The target is the serine/threonine-protein kinase RsbW from Bacteroidales: MDKLEFSIASEIGNIVKVENFIDYFSDVYNVEPDVFGKISLCVIEAVNNAILYGNKLDSSKYVKFLVYEEEKRLFVAVKDEGEGFDYSYIPDPTLPDNIEKDAGRGLYLMKTLSDDLIFEDGGSKVTMVFNL

The starting binder is a nanobody (VHH): QVQLVESGGGLVRPGGSLRLSCAASGSTSGIFLMGWYRQAPGKQRELVARITSAGSIKYADSVKGRFTISRDNAKNAVYLQMNSLKPEDTAVYYCNAMAPSPTGDDYWGQGTQVTVSS

Backbone model:
């Protein structure tokens, strides 16, 4: 039941610290390579959203992480200090009507690659779930 | 607080070898990553190698195959074996450690000079 916590200031240069943290917790939970790839893509996208759209590059605001395993599922939560967003609609960017829309591409990736996606706090907290 | 102390730097001829050591002391519980960065005059600090407490390793492309990082978890120490040294490896080498923190701060040593010169 050990939960892993981490934080970064909302600066693009801090993404390398997130990559280090992903390597660490993937080793702790013995994550297989194909699942590691999905985790890496989803978590980096969630962090980009948190820095750019949630915290709006305000270096006095933080992106917080909580990682834990329950019943062979890995939960990776990413929380920003922003106001959230409307997550009730995540357009499929591959459909013809959505080709010209950039909104939601990162959220669609997270939904497609994770085994479950949970939004809380009005969208300022996202939990990505991966079957181990 | 964590204090990091580097050792093992010095002057070596091209093709030679050096072994850097870094020991962590103080509040060392929770350190999940240790590694080495380097900074040459007039350049930005760059990653050389890092290792997690679980054993995951990453190398910069410029040193892969020549440098080997290792870690002693019981001593909270990290080592960098540097073989086939080139003049381009001349830099101050810094030890780095990461631990969980509310602010995401990491820890740095004072650095040790490595000079590769004929």
């Amino acid at each position: 039941m050990d939960k892993l916590e981490f934080s970064i200031a909302s600066e693009i240069g801090n993404i390398v610290k997130v990559e280090n943290f992903i390597d660490y917790f993937s080793d702790v939970y013995n994550v297989e390579p194909d699942v590691f790839g999905k985790i890496s893509l989803c978590v980096i996208e969630a962090v980009n959203n948190a820095i750019l759209y949630g915290n709006k590059l305000d270096s006095s605001k933080y992106v917080k992480f909580l990682v834990y395993e329950e019943e062979k599922r890995l939960f990776v939560a990413v929380k920003d200090e922003g106001e959230g967003f409307d997550y009730s609609y995540i357009p499929d960017p591959t459909l013809p009507d959505n080709i010209e829309k950039d909104a939601g591409r990162g959220l669609y990736l997270m939904k497609t690659l994770s085994d479950d996606l949970i939004f809380e706090d009005g969208g300022s907290k996202v939990t990505m779930v991966f079957n181990l | 607080q964590v204090q990091l102390v580097e050792s093992g730097g010095g002057l070596v001829r091209p093709g030679g070898s050096l072994r850097l050591s870094c020991a962590a002391s103080g509040s060392t519980s929770g350190i999940f990553l240790m590694g080495w960065y380097r900074q040459a005059p007039g350049k930005q600090r760059e990653l050389v190698a890092r290792i997690t407490s679980a054993g995951s390793i990453k190398y910069a492309d410029s040193v892969k195959g020549r440098f080997t990082i290792s870690r002693d978890n019981a001593k909270n120490a990290v080592y960098l074996q540097m073989n086939s040294l080139k003049p381009e490896d001349t830099a101050v080498y810094y030890c780095n450690a990461m631990a969980p923190s509310p602010t995401g701060d990491d820890y740095w040593g004072q650095g040790t000079q490595v000079t590769v010169s004929s």

The site on RsbW combines helical residues (K17, N20, F21, D23, Y24 and D27) with strand residues (L4 to S7, Y62 and K64). It offers aromatic rings to pack against, along with charges of both signs. Numbering runs sequentially along each chain and follows no antibody scheme.

All three of the nanobody's binding loops take part at the outset. In CDR1, F32 rests against the target's F6, F21 and Y24, and L33 against its N20. In CDR2, R50 forms a salt bridge with target D23, T52 lies against target Y24, and S56 has a backbone hydrogen bond to target D27. CDR3 contributes M98, T103 and G104.

Each trial alters the best design so far, called the template. All structures and effects here come from a structural model, so they are plausible predictions that no experiment has checked.

## Trial 1: Leucine at 32

What happens when the binder's CDR1 trades a ring for a branched chain, with F32→L?

Prediction: The change is predicted to destabilize the complex. F32 touches three aromatic residues on the target, F6, F21 and Y24, and with leucine in its place the model cannot position the binder reliably. Leucine is hydrophobic too, but it probably lacks the broad, flat face needed to span that cluster. The template keeps F32.

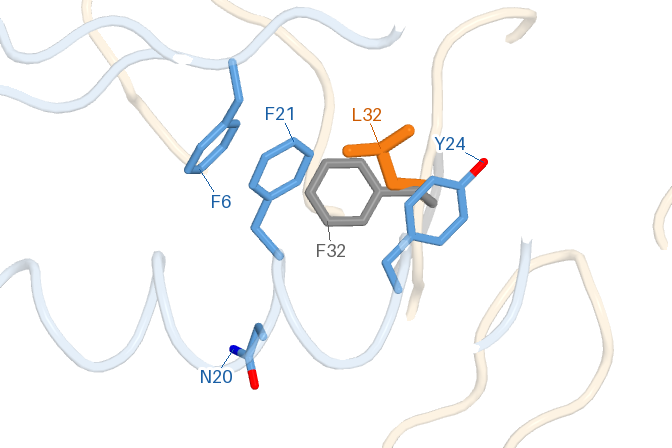
F32→L near target F6, N20, F21 and Y24, with the old side chain in gray, the new one in orange and the target's residues in blue. The close-ups each come from a single predicted structure, whose polar contacts are dashed; a bond that most other predictions lack is treated as absent in the text.

## Trial 2: Leucine at 101

How does the binder fare with a greasier side chain in CDR3, through S101→L?

Prediction: It scores below the template. S101 only grazes target S7, yet the leucine variant has no well-defined binding arrangement. So light a contact does little to explain the loss, though a small polar residue may suit this part of the loop. S101 stays.

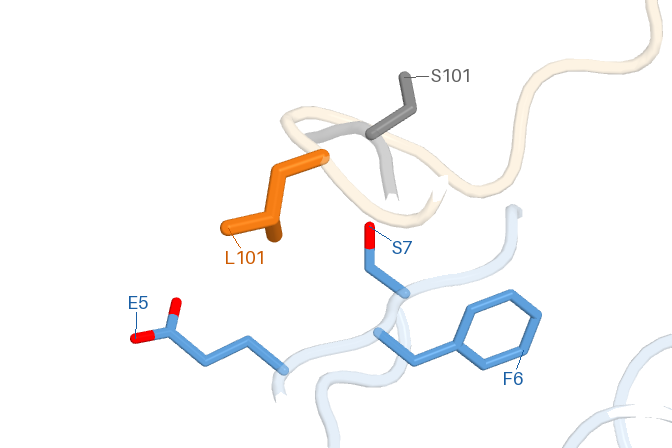
S101→L beside the target's E5, F6 and S7.

## Trial 3: Aspartate at 98

What does a negative charge do in the binder's CDR3, introduced by M98→D?

Prediction: It is expected to reduce affinity. M98 lies against target F6, K17 and N20, while the aspartate variant cannot be placed with confidence. The nearby lysine might seem a natural partner for an acid, but aspartate is short and costly to strip of water, and it probably cannot replace methionine's nonpolar packing. The change is dropped.

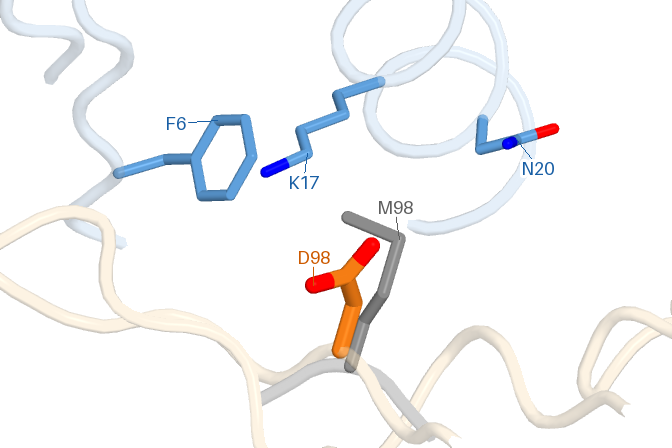
M98→D with target residues F6, K17 and N20.

## Trial 4: Leucine at 100

What follows from replacing a proline in the binder's CDR3, with P100→L?

Prediction: The variant scores far above the template. Proline only brushes target E5, whereas leucine reaches the rings of target F21 and Y24. Elsewhere, binder A54 gains contact with target Y24, and binder T103 loses its contact with target Y62. Covering more of the aromatic patch probably outweighs that loss, and lifting proline's backbone restraint may help the loop adjust. L100 joins the template.

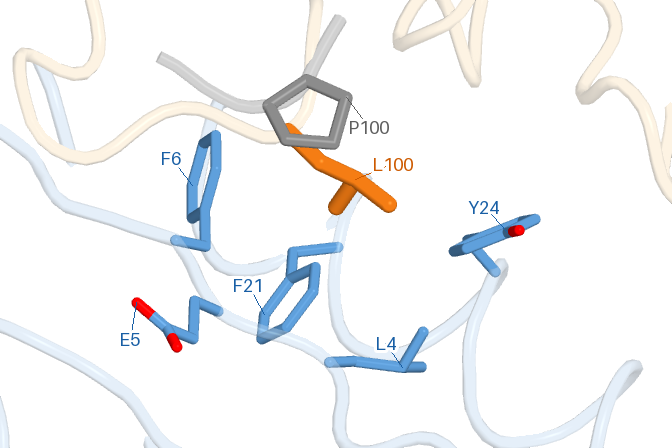
P100→L among the target's L4, E5, F6, F21 and Y24.

## Trial 5: Lysine at 55

How does G55→K, which adds a positive charge to the binder's CDR2, affect the complex?

Prediction: Expected affinity is essentially unchanged. Glycine skims target D27, and lysine finds no lasting partner despite that nearby acid, perhaps because it points into solvent. A backbone hydrogen bond appears between binder G104 and target S7 without any net benefit. The template retains G55.

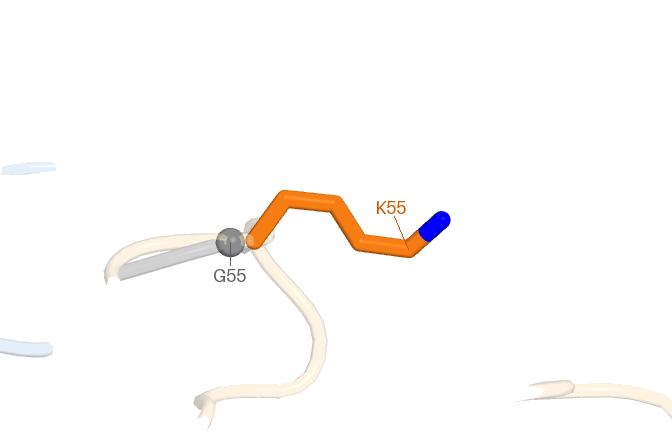
G55→K, with no target residue near enough to be drawn.

## Trial 6: Lysine at 98

What about a positive charge in the binder's CDR3, through M98→K?

Prediction: This is predicted to destabilize the complex severely. Methionine's contacts with target F6, K17 and N20 give way to an uncertain placement of the binder. Lysine has comparable reach, but would bring its charge close to target K17. With both aspartate and lysine disfavored, the simplest inference is that this position needs a nonpolar side chain. The template is unchanged.

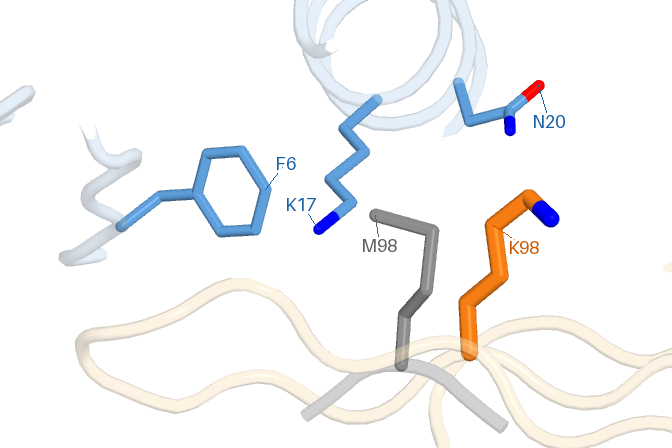
M98→K next to target F6, K17 and N20.

## Trial 7: Proline at 106

What is the effect of D106→P, toward the end of the binder's CDR3?

Prediction: Affinity is expected to fall sharply. In the template, D106 forms a salt bridge with target K17, and with proline there the model settles on no convincing complex. Proline removes the charge and also constrains the backbone, so either effect could be responsible. D106 remains.

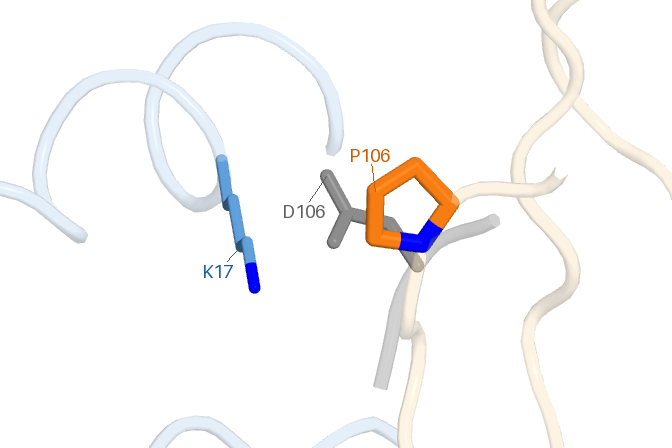
D106→P alongside the target's K17.

## Trial 8: Isoleucine at 101

How does the binder's CDR3 respond to the branched side chain of S101→I?

Prediction: The design scores below the template. Serine lightly touches target E5, F6 and S7, while isoleucine holds no consistent contact. Binder S56 gains packing against target D27, and binder G104 a backbone hydrogen bond with target S7, so the contacts leave the decline largely unexplained. Together with the leucine result, it suggests that hydrophobic bulk is unhelpful here. Serine is kept.

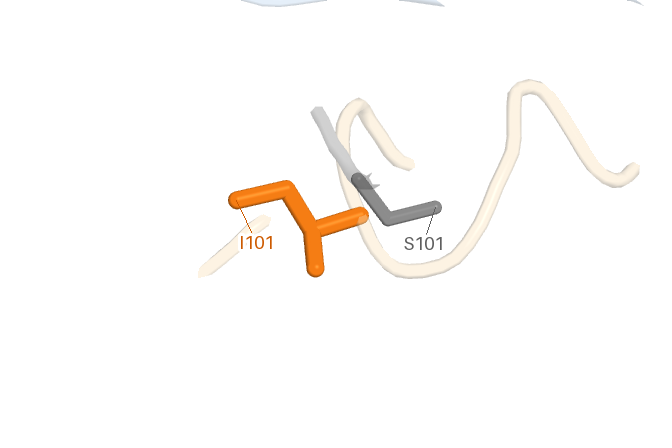
S101→I, with no target residue close enough to appear.

## Trial 9: Leucine at 98

What comes of M98→L, which exchanges one nonpolar residue for another in the binder's CDR3?

Prediction: The change is predicted to stabilize the complex. Leucine keeps the packing against target F6 and K17 and gives up that against N20. Being less flexible than methionine, it may fill this space at a lower entropic cost. The backbone bond between binder G104 and target S7 appears too, but it also arises in trials that bring no gain. L98 is carried forward with L100.

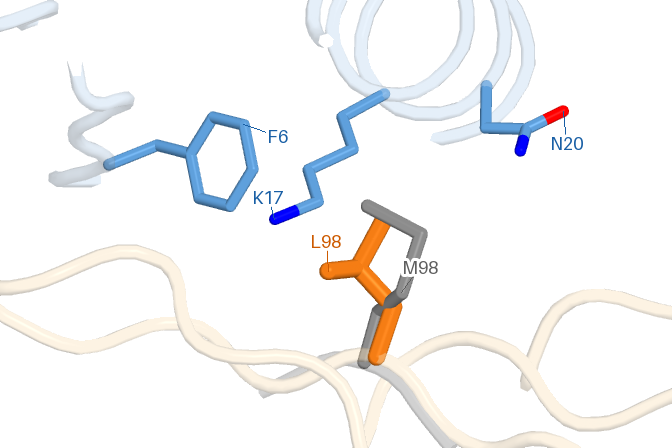
M98→L shown with the target's F6, K17 and N20.

## Trial 10: Serines at 98 and 106

What if the binder's CDR3 takes two small polar residues, L98→S and D106→S?

Prediction: The pair scores far below the template. L98 packs against target F6 and K17, and D106 both touches that lysine and pairs with its charge. The double variant has no dependable bound structure. Serine probably supplies too little nonpolar surface at one position and lacks the charge for the other, though their shares of the loss cannot be separated. Neither is adopted.

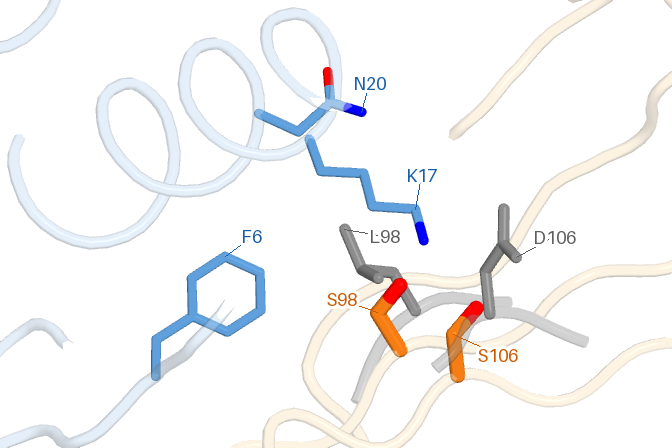
L98→S and D106→S near target F6, K17 and N20.

## Trial 11: Serine at 54, asparagine at 56

How do two modest changes in the binder's CDR2, A54→S and S56→N, play out?

Prediction: Together they are expected to enhance affinity. S54 preserves alanine's packing against target Y24 and D27 and adds a hydrogen bond to D27. N56, like the serine before it, only skims target D23 and D27. A hydroxyl meeting a carboxylate is a plausible source of the gain, but neither change is tested alone. Both enter the template.

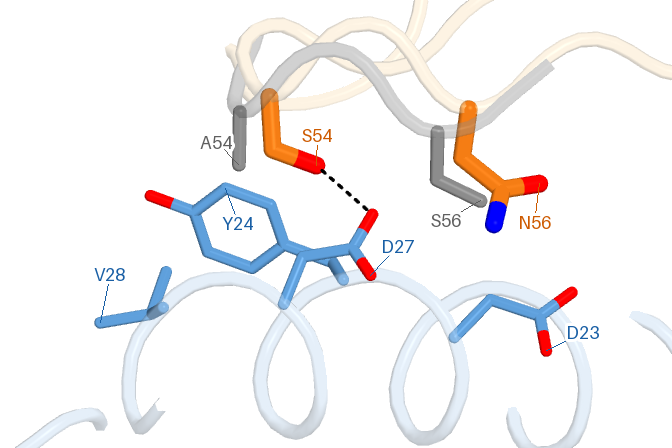
A54→S and S56→N with the target's D23, Y24, D27 and V28.

## Trial 12: Alanine at 104, serine at 106

What results from combining G104→A and D106→S in the binder's CDR3?

Prediction: A large destabilization of the complex is predicted. In this template G104 makes only glancing contact with target S7, while D106 holds the salt bridge to target K17. The model is unsure how the variant would sit. Losing the acid is a likely cause, although alanine could also hinder a backbone shape that glycine allows. Both changes are discarded.

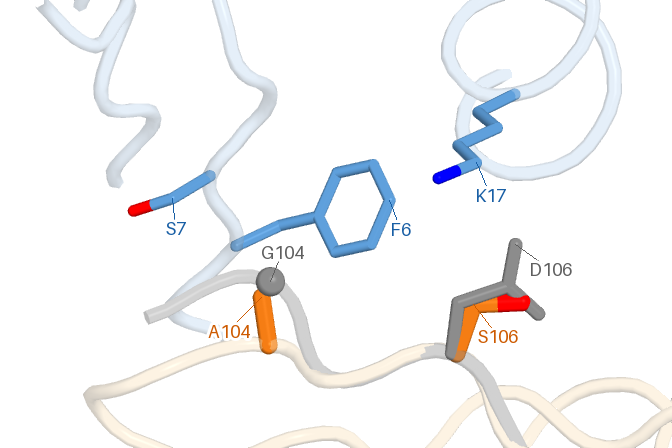
G104→A and D106→S, overlaid on the template's pose, near target F6, S7 and K17.

## Trial 13: Glutamate at 106

What does lengthening a binder side chain by one carbon do, as in D106→E?

Prediction: The variant scores about level with the template. Glutamate reproduces both the packing and the salt bridge with target K17. Lysine's flexible chain can presumably meet either acid, which suggests that charge matters more here than exact length. With no clear gain, D106 stays.

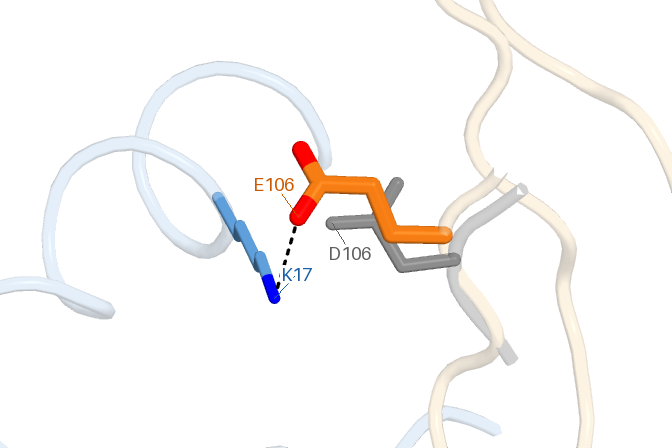
D106→E beside target K17.

## Trial 14: Tryptophan at 98, arginine at 100

How does the binder fare with two larger CDR3 residues, L98→W and L100→R?

Prediction: They are expected to reduce affinity greatly. The template's L98 meets target F6 and K17, and its L100 meets target F21. With both replaced, no trustworthy arrangement emerges. Tryptophan may be too bulky for its space, and arginine would bring a charge onto a hydrophobic surface, but either could dominate. The leucines are retained.

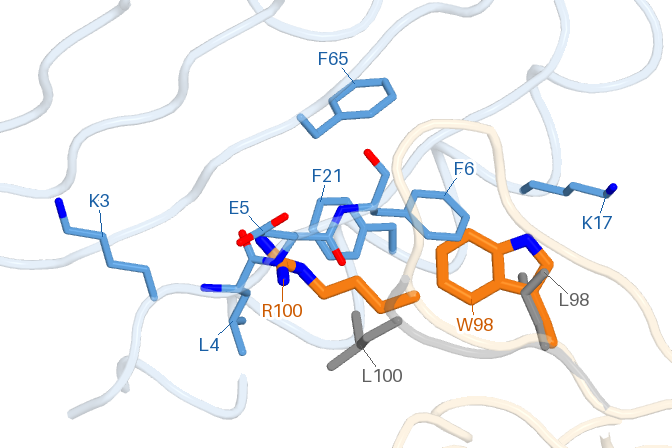
L98→W and L100→R, superimposed on the template's pose, with target residues including L4, F6, K17 and F21.

## Trial 15: Lysine at 56, glycine at 100

What happens when N56→K in the binder's CDR2 accompanies L100→G in CDR3?

Prediction: This design scores far below the template. N56 has only faint contact with target D23 and D27, whereas L100 rests on target F21. The variant's placement is too uncertain to show whether lysine reaches either acid. Glycine removes the leucine side chain and loosens the loop, making it the likelier cause, though it is not isolated here. The template stands.

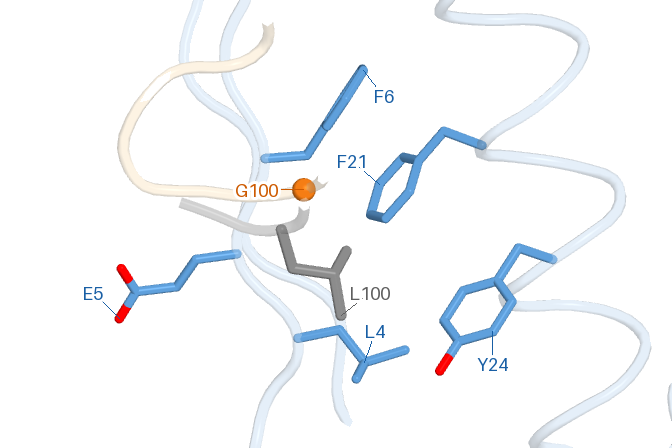
The L100→G change near target L4, E5, F6, F21 and Y24.

## Trial 16: Aspartate at 101, tyrosine at 106

What if the binder's CDR3 gains an acid at one position and loses one at another, with S101→D and D106→Y?

Prediction: The combination is predicted to destabilize the complex markedly. Of serine's light contacts with target E5, F6 and S7, D101 keeps only the last. Y106 still leans on target K17 but cannot form the salt bridge, and binder F32 picks up contact with target N20. The missing charge pair may explain the drop, as may repulsion between D101 and target E5. Neither change is kept.

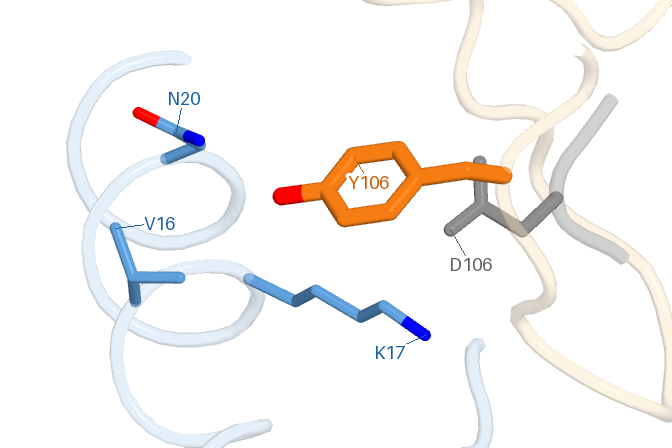
The D106→Y change with the target's V16, K17 and N20.

## Trial 17: Phenylalanine at 33, glycine at 100

What is the net effect of adding bulk to the binder's CDR1 and removing it from CDR3, through L33→F and L100→G?

Prediction: A steep loss of affinity is expected. In the template, L33 sits against target N20 and L100 against target F21, but the variant yields no clear binding mode. The loss of L100 is again a suspect, although a larger ring beside N20 could also contribute. Both leucines stay.

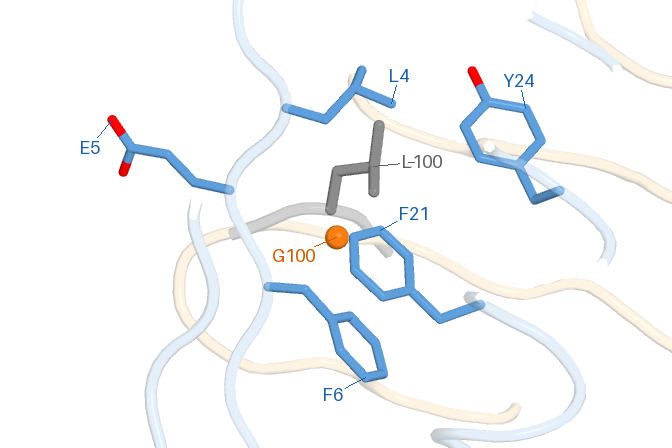
L100→G in this variant, shown with target L4, E5, F6, F21 and Y24.

## Trial 18: Tyrosine at 104

How does the binder's CDR3 take to an added aromatic ring, with G104→Y?

Prediction: The variant scores far below the template. Glycine just brushes target S7, and the tyrosine version cannot be positioned with any certainty. That slight contact does not account for so large a loss. The loop may need glycine's backbone freedom, or there may be no room for a ring so near the target's strand. G104 is retained.

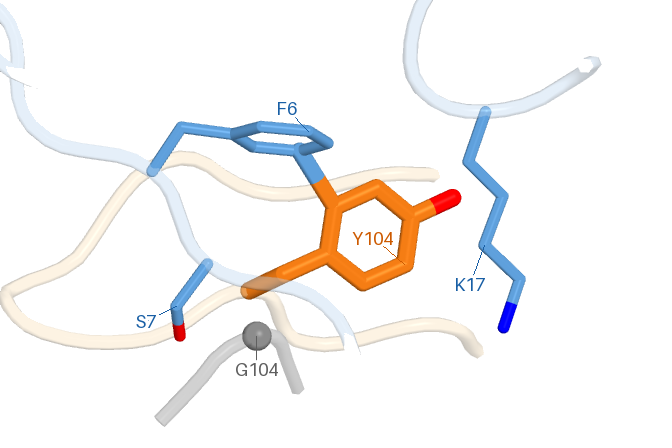
G104→Y near the target's F6, S7 and K17.

## The resulting design

The best design overall is the one from trial 11: QVQLVESGGGLVRPGGSLRLSCAASGSTSGIFLMGWYRQAPGKQRELVARITSSGNIKYADSVKGRFTISRDNAKNAVYLQMNSLKPEDTAVYYCNALALSPTGDDYWGQGTQVTVSS

It carries A54→S, S56→N, M98→L and P100→L. It scores far above the starting nanobody, and its interface is predicted with confidence.

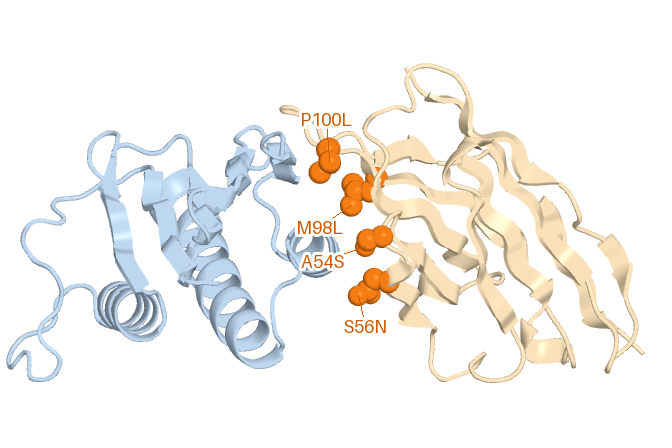
The whole final complex, with the target in pale blue, the binder in pale orange and the side chains that differ from the start as orange spheres.

## What RsbW wants from a binder

The predictions favor hydrophobic cover over the target's F6, F21 and Y24. Binder F32 spans all three rings and does better than leucine. At binder positions 98 and 100, leucine is the best residue tried, with L98 against target F6 and K17 and L100 against target F21. Binder L33 and T52 extend the packing over target N20 and Y24, respectively.

Around that core, the favored design matches the target's polar groups. Binder position 106 suits an acid, either aspartate or glutamate, paired with target K17. The small binder residue S54 donates a hydrogen bond to target D27, though its benefit is seen only together with N56. Binder R50 and K58 form salt bridges with target D23, R50 also hydrogen-bonds to target N20, and the backbone of binder P102 bonds to target S7 and K64. These three binder residues are never varied, so their importance is inferred from contacts alone.

The predictions argue against a charge at binder position 98, hydrophobic bulk in place of S101 and a large ring in place of G104. Every variant that removes the acid at 106 or the leucine at 100 also scores much lower, although most of these carry a second change. The favored CDR3 has nonpolar side chains where they reach the target's rings, an acid opposite its K17, and small residues where the loop passes its strand.